Side-chain replacements in an antibody Fv modelled against a Pseudovibrio Gene 25-like lysozyme

The starting design was an antibody Fv whose heavy chain (HC) and light chain (LC) sat against helices and an adjoining loop of the Gene 25-like lysozyme from Pseudovibrio. Nothing was measured: all structures and effects on binding were computed.

Target sequence: MVELEFRKALFQAIHAKSSLKPYLGDPLRVFDGVPRGAQLPYATLETLTTQLLTGHLEEGGRLNGSLGIYSRHSDRSQTLETLSLLNEVLEAGITPPSGLQVAGLTLTETSCRRLADGRTWYGRVKFSVLLQSVEP

Starting design: VH: QVQLVQSGAEVKKPGASVKVSCKASGYTSIDAHVHWVRQAPGQGLEWMGRIFIKNVITKYAPRLQDRVTMTRDTSTSTVYMELSSLRSEDTAVYYCAREEDDPSPYWGQGTTVTVSS VL: DVVMTQSPLSLPVTLGQPASISCKSSQSVVNSNGITFLNWFQQRPGQSPRRLIYWASNRDSGVPDRFSGSGSGTDFTLKISRVEAEDVGVYYCMQVLDDPYTFGQGTRLEIK

This is the structural model for those sequences.
């Protein structure tokens, strides 16, 4: 439930970022599970995991996730711009799951590198979100 | 707050071209799309295309793509839509709509273009 | 192109009564992320269009809560719980999933 609600809110926040459209298309090519033959460039939710604080997600925990960007543009500039815009989405805040509030959000890694095929640029942002119960 | 002001009404003959302007006032971002939508008399709305202001990436409705061109001038905060080879069917009110990161677009007041022989 | 079909095309309503407008798309307007790319617009007489609802059910800022949108896949509904005089105009659904973006034919709401 918590991971699903957060995932839904994350995609809604990404799709509300109109400045991503020149890079990721319109509507945005952002996936959870990349379809066969997906057009580049695209972004994908790579991981989303939860560490429980009390054994129940509804009472709080830490969400850790990552978004990846894949591009075959001639240089890294469009991948970096896309990363910058995704960082803005995350930093602006994601609607918390019902009954929870965001106590903190950290971008734990941002990177951009050319993949071993020599043709693909890969950008990644990793994030961690501390969630706690909303009092009463 | 953004306001969009479009150029005035135009009367054209078949075969001519028309260029409609859409000027934004107030604080504006170049991370924005401007859409063009037209409405023939007594009819519904038709999406014509969009332009992303920052880098001039355009997408046109396939029905119009051979005749429509969208451009912009960032120094005047103005977007232009030009429709060539005009026909009587192009008689309509032409609207611009500006979309920024907030999904709620701003609309211009509309520009009436009349094509008559 | 995705065809958007509205019904009814003309909707006379008594003040204070509910109104309901249907919109059907020729194909799904839901993307792989589960977001429904269906918007509703209002055009009052002599005015530019105004977006009321985005992504099937989200009201824009400043839109009264008597307006609501629902539906999924290919079938959508705009409801007005209590029609007021200011609601007179033409209502359009619009899909924004596939280019070209396409509108329904419009539903003219009138007070009878």
């Amino acid at each position: 439930m918590v991971e699903l609600e957060f995932r839904k809110a994350l995609f809604q926040a990404i799709h509300a970022k109109s400045s991503l459209k020149p890079y990721l298309g319109d509507p945005l090519r952002v996936f959870d599970g990349v379809p066969r033959g997906a057009q580049l460039p695209y972004a994908t939710l790579e991981t989303l995991t939860t560490q429980l604080l009390t054994g129940h997600l509804e009472e709080g925990g830490r969400l850790n996730g990552s978004l990846g960007i894949y591009s075959r543009h001639s240089d890294r500039s469009q991948t970096l711009e896309t990363l910058s815009l995704l960082n803005e989405v995350l930093e602006a805040g994601i609607t918390p799951p019902s009954g929870l509030q965001v106590a903190g959000l950290t971008l734990t890694e941002t990177s951009c590198r050319r993949l071993a095929d020599g043709r693909t640029w890969y950008g990644r942002v990793k994030f961690s979100v501390l969630l706690q119960s909303v009092e009463p | 707050q953004v306001q969009l002001v479009q150029s005035g009404a135009e009367v054209k003959k078949p075969g001519a071209s028309v260029k409609v302007s859409c000027k934004a006032s107030g604080y504006t971002s170049i991370d924005a799309h401007v859409h063009w939508v037209r409405q023939a008399p007594g009819q519904g709305l038709e999406w014509m295309g969009r332009i992303f202001i920052k880098n001039v990436i355009t997408k046109y409705a396939p029905r119009l793509q051979d005749r429509v061109t969208m451009t912009r001038d960032t120094s005047t905060s103005t977007v232009y839509m030009e429709l060539s080879s005009l026909r009587s069917e192009d008689t309509a009110v032409y609207y611009c709509a500006r979309e920024e990161d907030d999904p709620s677009p701003y609309w211009g007041q509309g520009t009436t273009v009349t094509v008559s022989s | 192109d995705v065809v958007m079909t509205q019904s009814p095309l003309s909707l006379p309503v008594t003040l204070g009564q509910p109104a309901s407008i249907s919109c059907k798309s020729s194909q799904s307007v839901v993307n792989s992320n589960g977001i429904t790319f269906l918007n509703w617009f209002q055009q009052r007489p002599g005015q530019s269009p105004r977006r009321l609802i985005y992504w099937a059910s989200n009201r824009d800022s400043g839109v009264p809560d008597r307006f609501s949108g629902s539906g999924s896949g290919t079938d959508f509904t705009l409801k007005i719980s209590r029609v007021e005089a200011e609601d007179v105009g033409v209502y359009y659904c619009m899909q924004v999933l596939d280019d070209p973006y396409t509108f329904g034919q419009g539903t003219r709401l009138e007070i009878k």

Numbering runs sequentially along each chain, and residues without an HC or LC label belong to the target. The HC covered the stretch from Lys17 to Pro22 and formed salt bridges from HC Asp101 to Lys17, HC Glu99 to Lys21, HC Arg50 to Asp26 and HC Lys54 to Glu81. The LC surrounded His15 and reached Phe11, Gln12, Ala16 and the loop carrying Asp26, Pro27 and Val30. Each mutant was compared with the parent sequence, meaning the best design up to that point.

HC E100D was predicted to weaken binding. HC Glu100 had only grazed Ser18, yet with the shorter aspartate the complex could not be placed reliably. So marginal a contact did not explain the result.

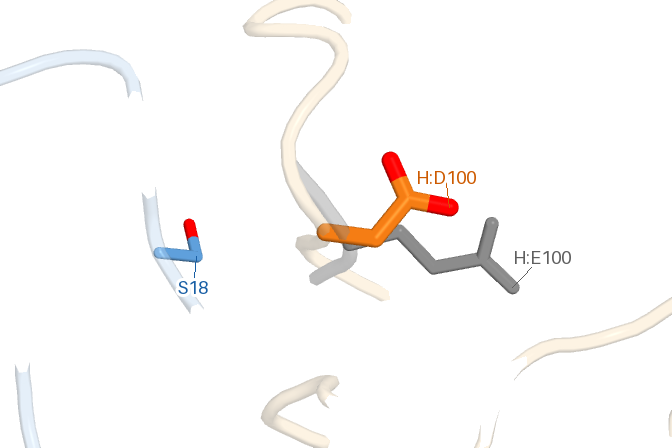
HC E100D near target Ser18, with the old side chain in gray, the new one in orange and the target in blue. Dashes in these pictures mark polar contacts in a single prediction; only those that persist from model to model count as bonds in the text.

With HC P103G, predicted binding was stronger, and the mutant became the parent sequence. The proline had made no stable contact, whereas glycine brushed Ala16 and Ser18. Nearby, HC Asp101 now bonded to the Ser18 backbone through its own backbone instead of its side chain, while the HC Lys54 salt bridge was lost. Removing the rigid proline may have let the loop settle against the target.

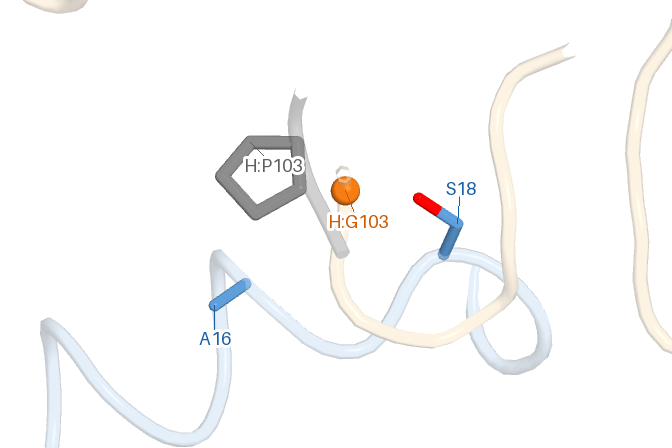
HC P103G beside target Ala16 and Ser18.

HC I57Q was predicted to strengthen binding and was carried forward. Glutamine lay against Pro22 as isoleucine had, and both the HC Lys54 salt bridge and the side-chain bond from HC Asp101 to the Ser18 backbone returned. Glutamine may suit this site because it preserves packing while offering a polar end to nearby backbone.

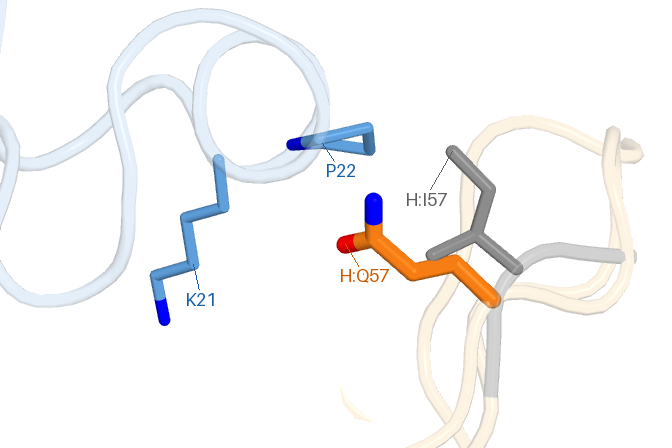
HC I57Q with target Lys21 and Pro22.

For LC N33M, predicted binding was weaker. Asparagine had rested on Phe11 and hydrogen-bonded to His15 and the Val30 backbone. Methionine touched Phe11, His15, Phe31 and Asp32 but made neither bond, and the HC Lys54 salt bridge and LC Phe37 contact with Pro27 disappeared. Broader packing apparently did not compensate.

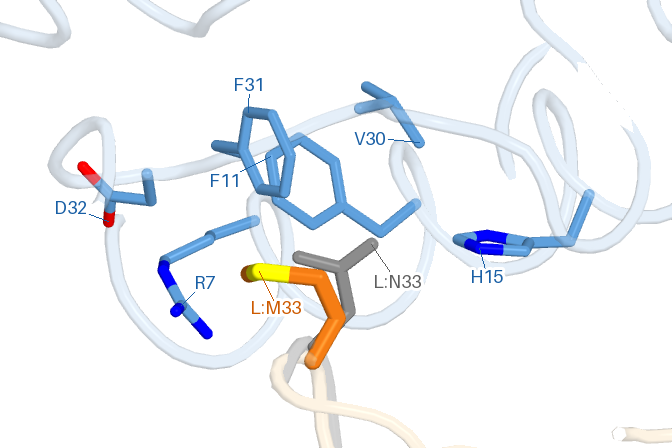
LC N33M among target Phe11, His15, Val30, Phe31 and Asp32.

The replacement HC E99Q weakened predicted binding. Glutamate had paired with Lys21 and both packed against and hydrogen-bonded to Ser18, whereas glutamine only skimmed them. Because the side chains are similar in size, the negative charge was probably what mattered.

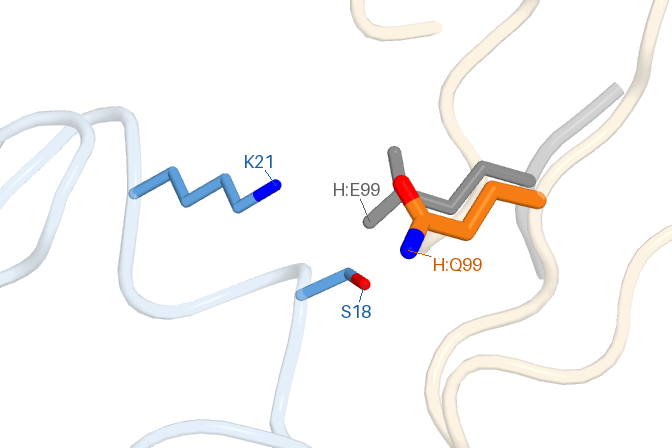
HC E99Q with target Ser18 and Lys21.

Predicted binding was weaker for LC F37N. The phenyl ring had lain against Pro27, a favorable pairing of nonpolar rings, and the smaller, polar asparagine found no lasting partner. HC Arg50 also stopped packing against Asp26, while LC Asp99 came close to that residue, possibly adding repulsion.

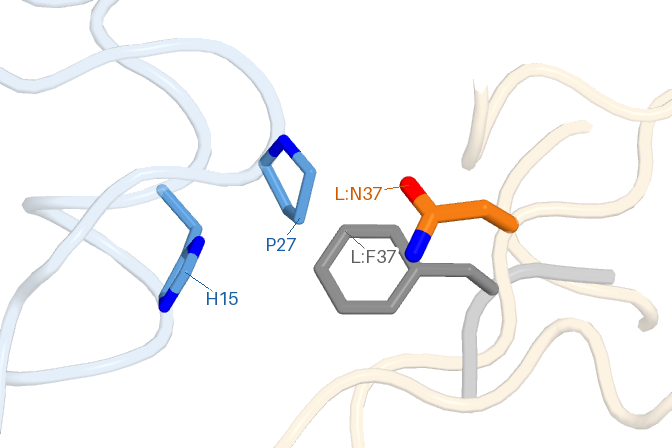
LC F37N near target His15 and Pro27.

HC E100M left predicted binding essentially unchanged and was not kept. Methionine grazed Ser18 just as glutamate had. Taken with the aspartate mutant, this suggested that charge was dispensable here and that side-chain length or loop shape mattered more.

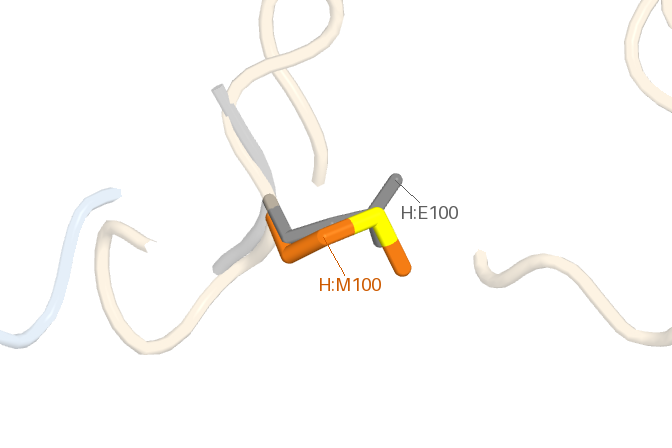
HC E100M, with no target residue close enough to be drawn.

LC I35R was predicted to weaken binding greatly. Isoleucine had fitted against Gln12 and His15, and the mutant yielded no dependable binding arrangement. A long, charged side chain probably could not be accommodated where a compact nonpolar one had met the helix.

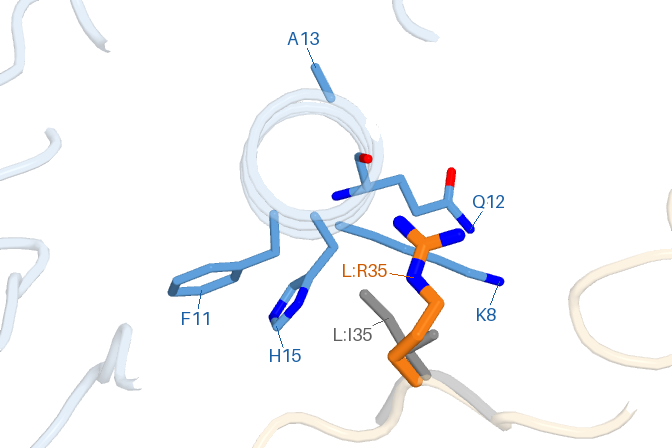
LC I35R laid onto the parent pose, with target Lys8, Phe11, Gln12 and His15.

The mutant HC N55F/HC D101L/LC W55Q had much weaker predicted binding, and its position on the target was uncertain. In the parent sequence, HC Asp101 had paired with Lys17 and hydrogen-bonded to Ser18 and Ser19, while LC Trp55 had covered Gln12, His15 and Ala16. HC Asn55 had merely brushed Pro22. Losing the aspartate and tryptophan was a plausible cause, but the replacements could not be judged separately.

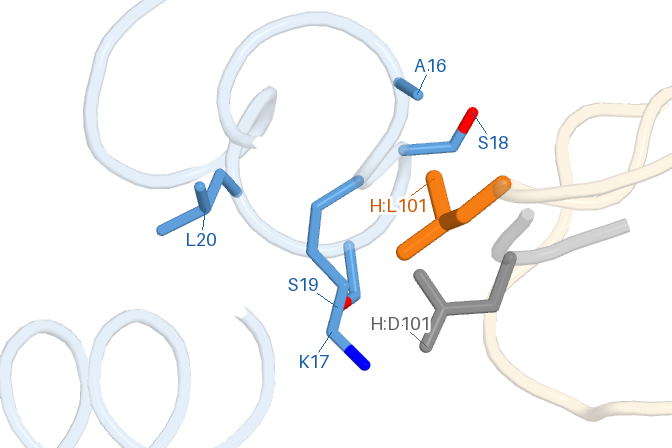
HC D101L laid onto the parent pose, with target Ala16 through Leu20.

Combining HC N55V/HC G103L/LC W55Y made predicted binding far weaker. Valine packed against Pro22, and leucine lacked the light touch that glycine had made on Ala16. Tyrosine stayed against Gln12 and His15 but exchanged packing on Ala16 for hydrogen bonds to the His15 and Ala16 backbone. Elsewhere, the HC Lys54 salt bridge was lost, as was packing by HC Arg50 on Asp26 and HC Glu99 on Ser18. This mutant alone did not show which replacement was responsible.

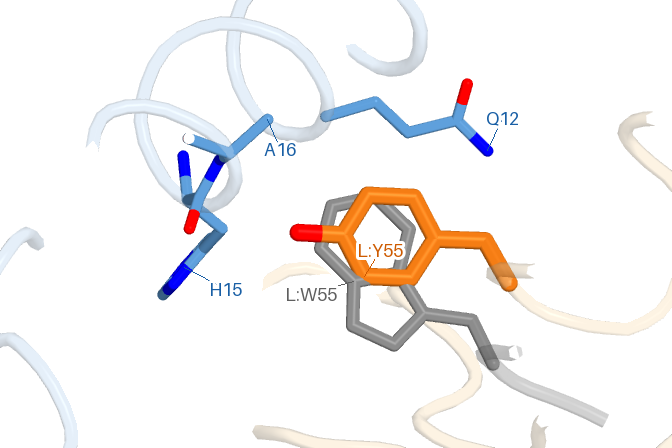
LC W55Y with target Gln12, His15 and Ala16.

LC V96T strengthened predicted binding and entered the parent sequence. Valine had made no persistent contact, while threonine, similar in shape but bearing a hydroxyl, lightly touched Asp26 and Pro27. A polar group may be more compatible with the nearby acid, although such faint contacts offered little explanation.

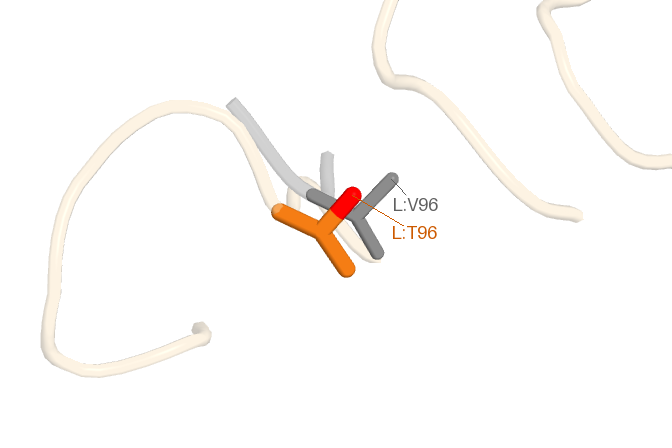
LC V96T, with no target residue near enough to show.

With HC I30T, predicted binding was about the same, and the parent sequence was retained. Neither side chain engaged the target steadily. The hydrogen bond from LC Asn31 to His15 dropped out without evident cost.

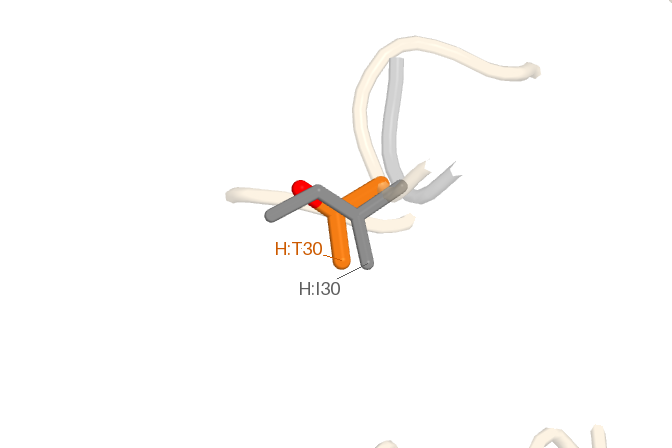
HC I30T, with no target residue within drawing range.

HC F52N/D101G/D102E was predicted to weaken binding sharply. Asparagine kept the phenylalanine's contact with Pro22 but not with Ser19. Glycine reduced the HC Asp101 network to a backbone hydrogen bond with Ser18, and the longer glutamate rested on Ala16, which HC Asp102 had only grazed. HC Lys54 gained a hydrogen bond to Tyr23, but HC Gln57 lost its packing and hydrogen bond at Pro22, and HC Glu99 its bond to Ser18. Removal of HC Asp101 was again a likely contributor, though not isolated.

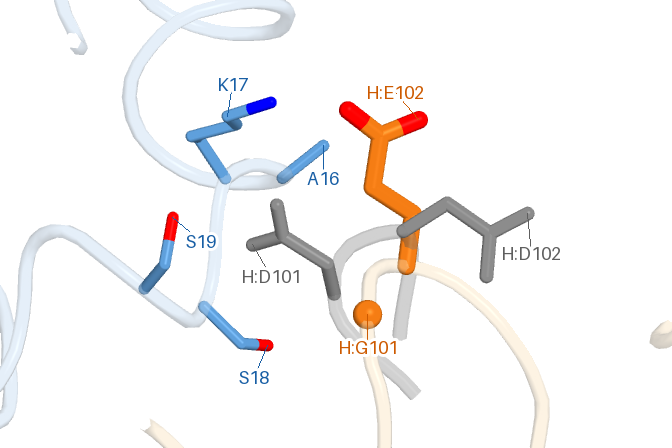
HC D101G/D102E beside target Ala16, Lys17, Ser18 and Ser19.

For HC D31N/LC S32N/LC Y101S, predicted binding was weaker. HC Asn31 stayed against Ser19, and LC Asn32 turned glancing contacts into a hydrogen bond with the Val30 backbone and packing on Phe31. The short LC Ser101, however, lost the tyrosine's hydrogen bond to Asp26. That loss may have outweighed the gains, but the individual effects were unresolved.

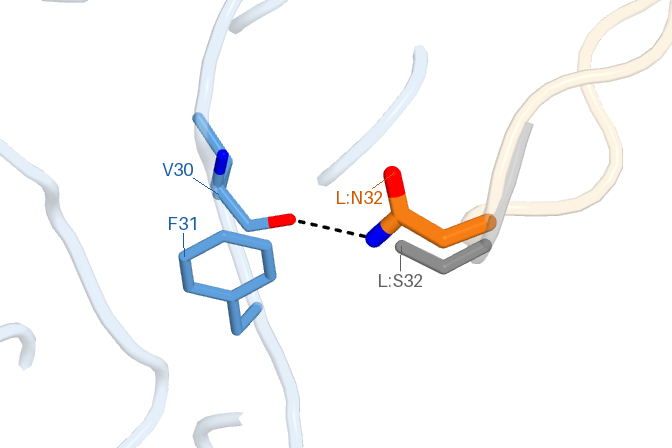
LC S32N with target Val30 and Phe31.

HC D31R/HC P105I/LC L97F gave stronger predicted binding and became the parent sequence. Arginine kept the contact with Ser19 and extended to pack against Leu85 and form a salt bridge with Glu88, despite approaching the positive Lys17. HC position 105 had no stable contact before or after. LC Phe97 touched Pro27 more lightly than leucine had, and LC Asn33 lost packing on His15. The arginine's reach to an acidic partner was the most visible gain, although it was never tested alone.

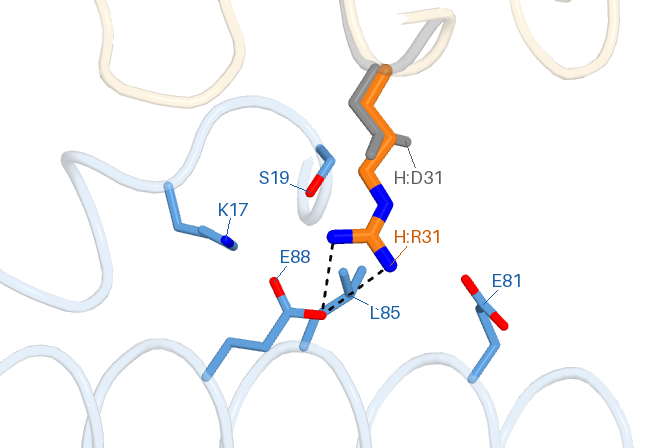
HC D31R with target Lys17, Ser19, Glu81, Leu85 and Glu88.

On its own, LC W55Y was predicted to weaken binding greatly. Tyrosine still met Gln12 and hydrogen-bonded to the His15 and Ala16 backbone, but it no longer packed against the latter residues. Other contacts shifted: HC His33 bonded to Ser18, LC Ile35 met Phe11 and LC Phe37 met His15, while HC Lys54 lost its salt bridge and HC Gln57 its hydrogen bond. The broad indole surface appeared to matter more than added hydrogen bonds, consistent with both combined mutants that had replaced it.

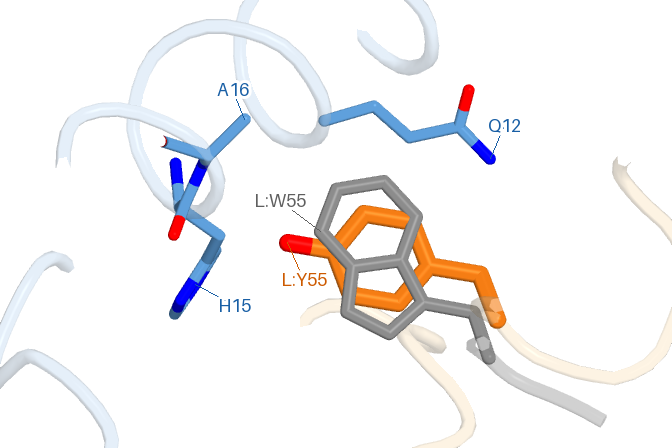
LC W55Y against target Gln12, His15 and Ala16.

Predicted binding was far weaker with HC D101K. Aspartate had formed a salt bridge with Lys17 and hydrogen bonds with Ser18 and Ser19, whereas lysine only skirted Ala16, Lys17 and Ser18. Rearrangements elsewhere, including a salt bridge from HC Arg31 to Glu81, did not compensate. Together with the mutants carrying leucine or glycine here, this pointed to a need for a short, acidic hydrogen-bond acceptor, even with Glu88 nearby.

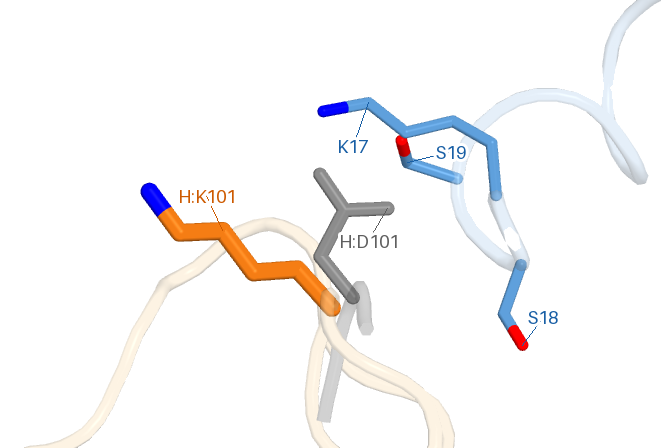
HC D101K beside target Lys17, Ser18 and Ser19.

The best design overall carried HC D31R/I57Q/P103G/P105I and LC V96T/L97F. Its predicted binding was much stronger than that of the starting design, and its interface was modelled with confidence.

Final design: VH: QVQLVQSGAEVKKPGASVKVSCKASGYTSIRAHVHWVRQAPGQGLEWMGRIFIKNVQTKYAPRLQDRVTMTRDTSTSTVYMELSSLRSEDTAVYYCAREEDDGSIYWGQGTTVTVSS VL: DVVMTQSPLSLPVTLGQPASISCKSSQSVVNSNGITFLNWFQQRPGQSPRRLIYWASNRDSGVPDRFSGSGSGTDFTLKISRVEAEDVGVYYCMQTFDDPYTFGQGTRLEIK

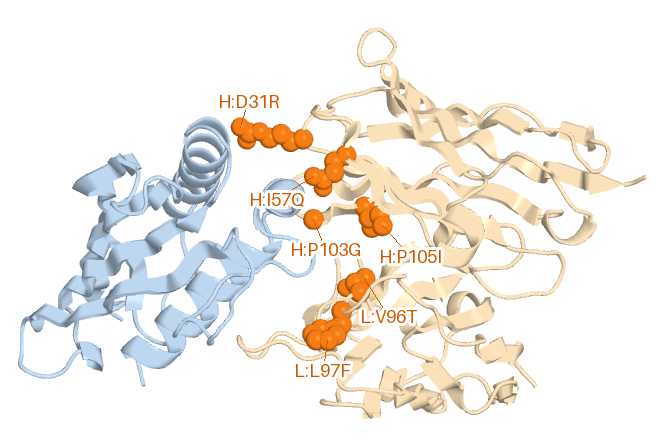
The final complex, with the target in pale blue, the binder in pale orange and side chains that differ from the start as orange spheres.

Overall, the predictions favored acidic side chains facing the target's Lys17 to Lys21 segment, above all HC Asp101 and also HC Glu99. Around Gln12 and His15 they favored the broad ring of LC Trp55, the compact nonpolar LC Ile35 and the hydrogen-bonding LC Asn33. At Asp26 and Pro27, the preferred design kept the aromatic LC Phe37, the basic HC Arg50 and the hydroxyl of LC Tyr101. Flexible HC Gly103 and polar HC Gln57 and LC Thr96 each improved predicted binding, while HC Arg31, reaching Glu88, was supported only as part of a combination. The predictions argued against neutralizing or reversing the key acids, shortening HC Glu100, shrinking the interface aromatics, placing arginine at LC position 35, and trading the hydrogen bonds of LC Asn33 for nonpolar bulk.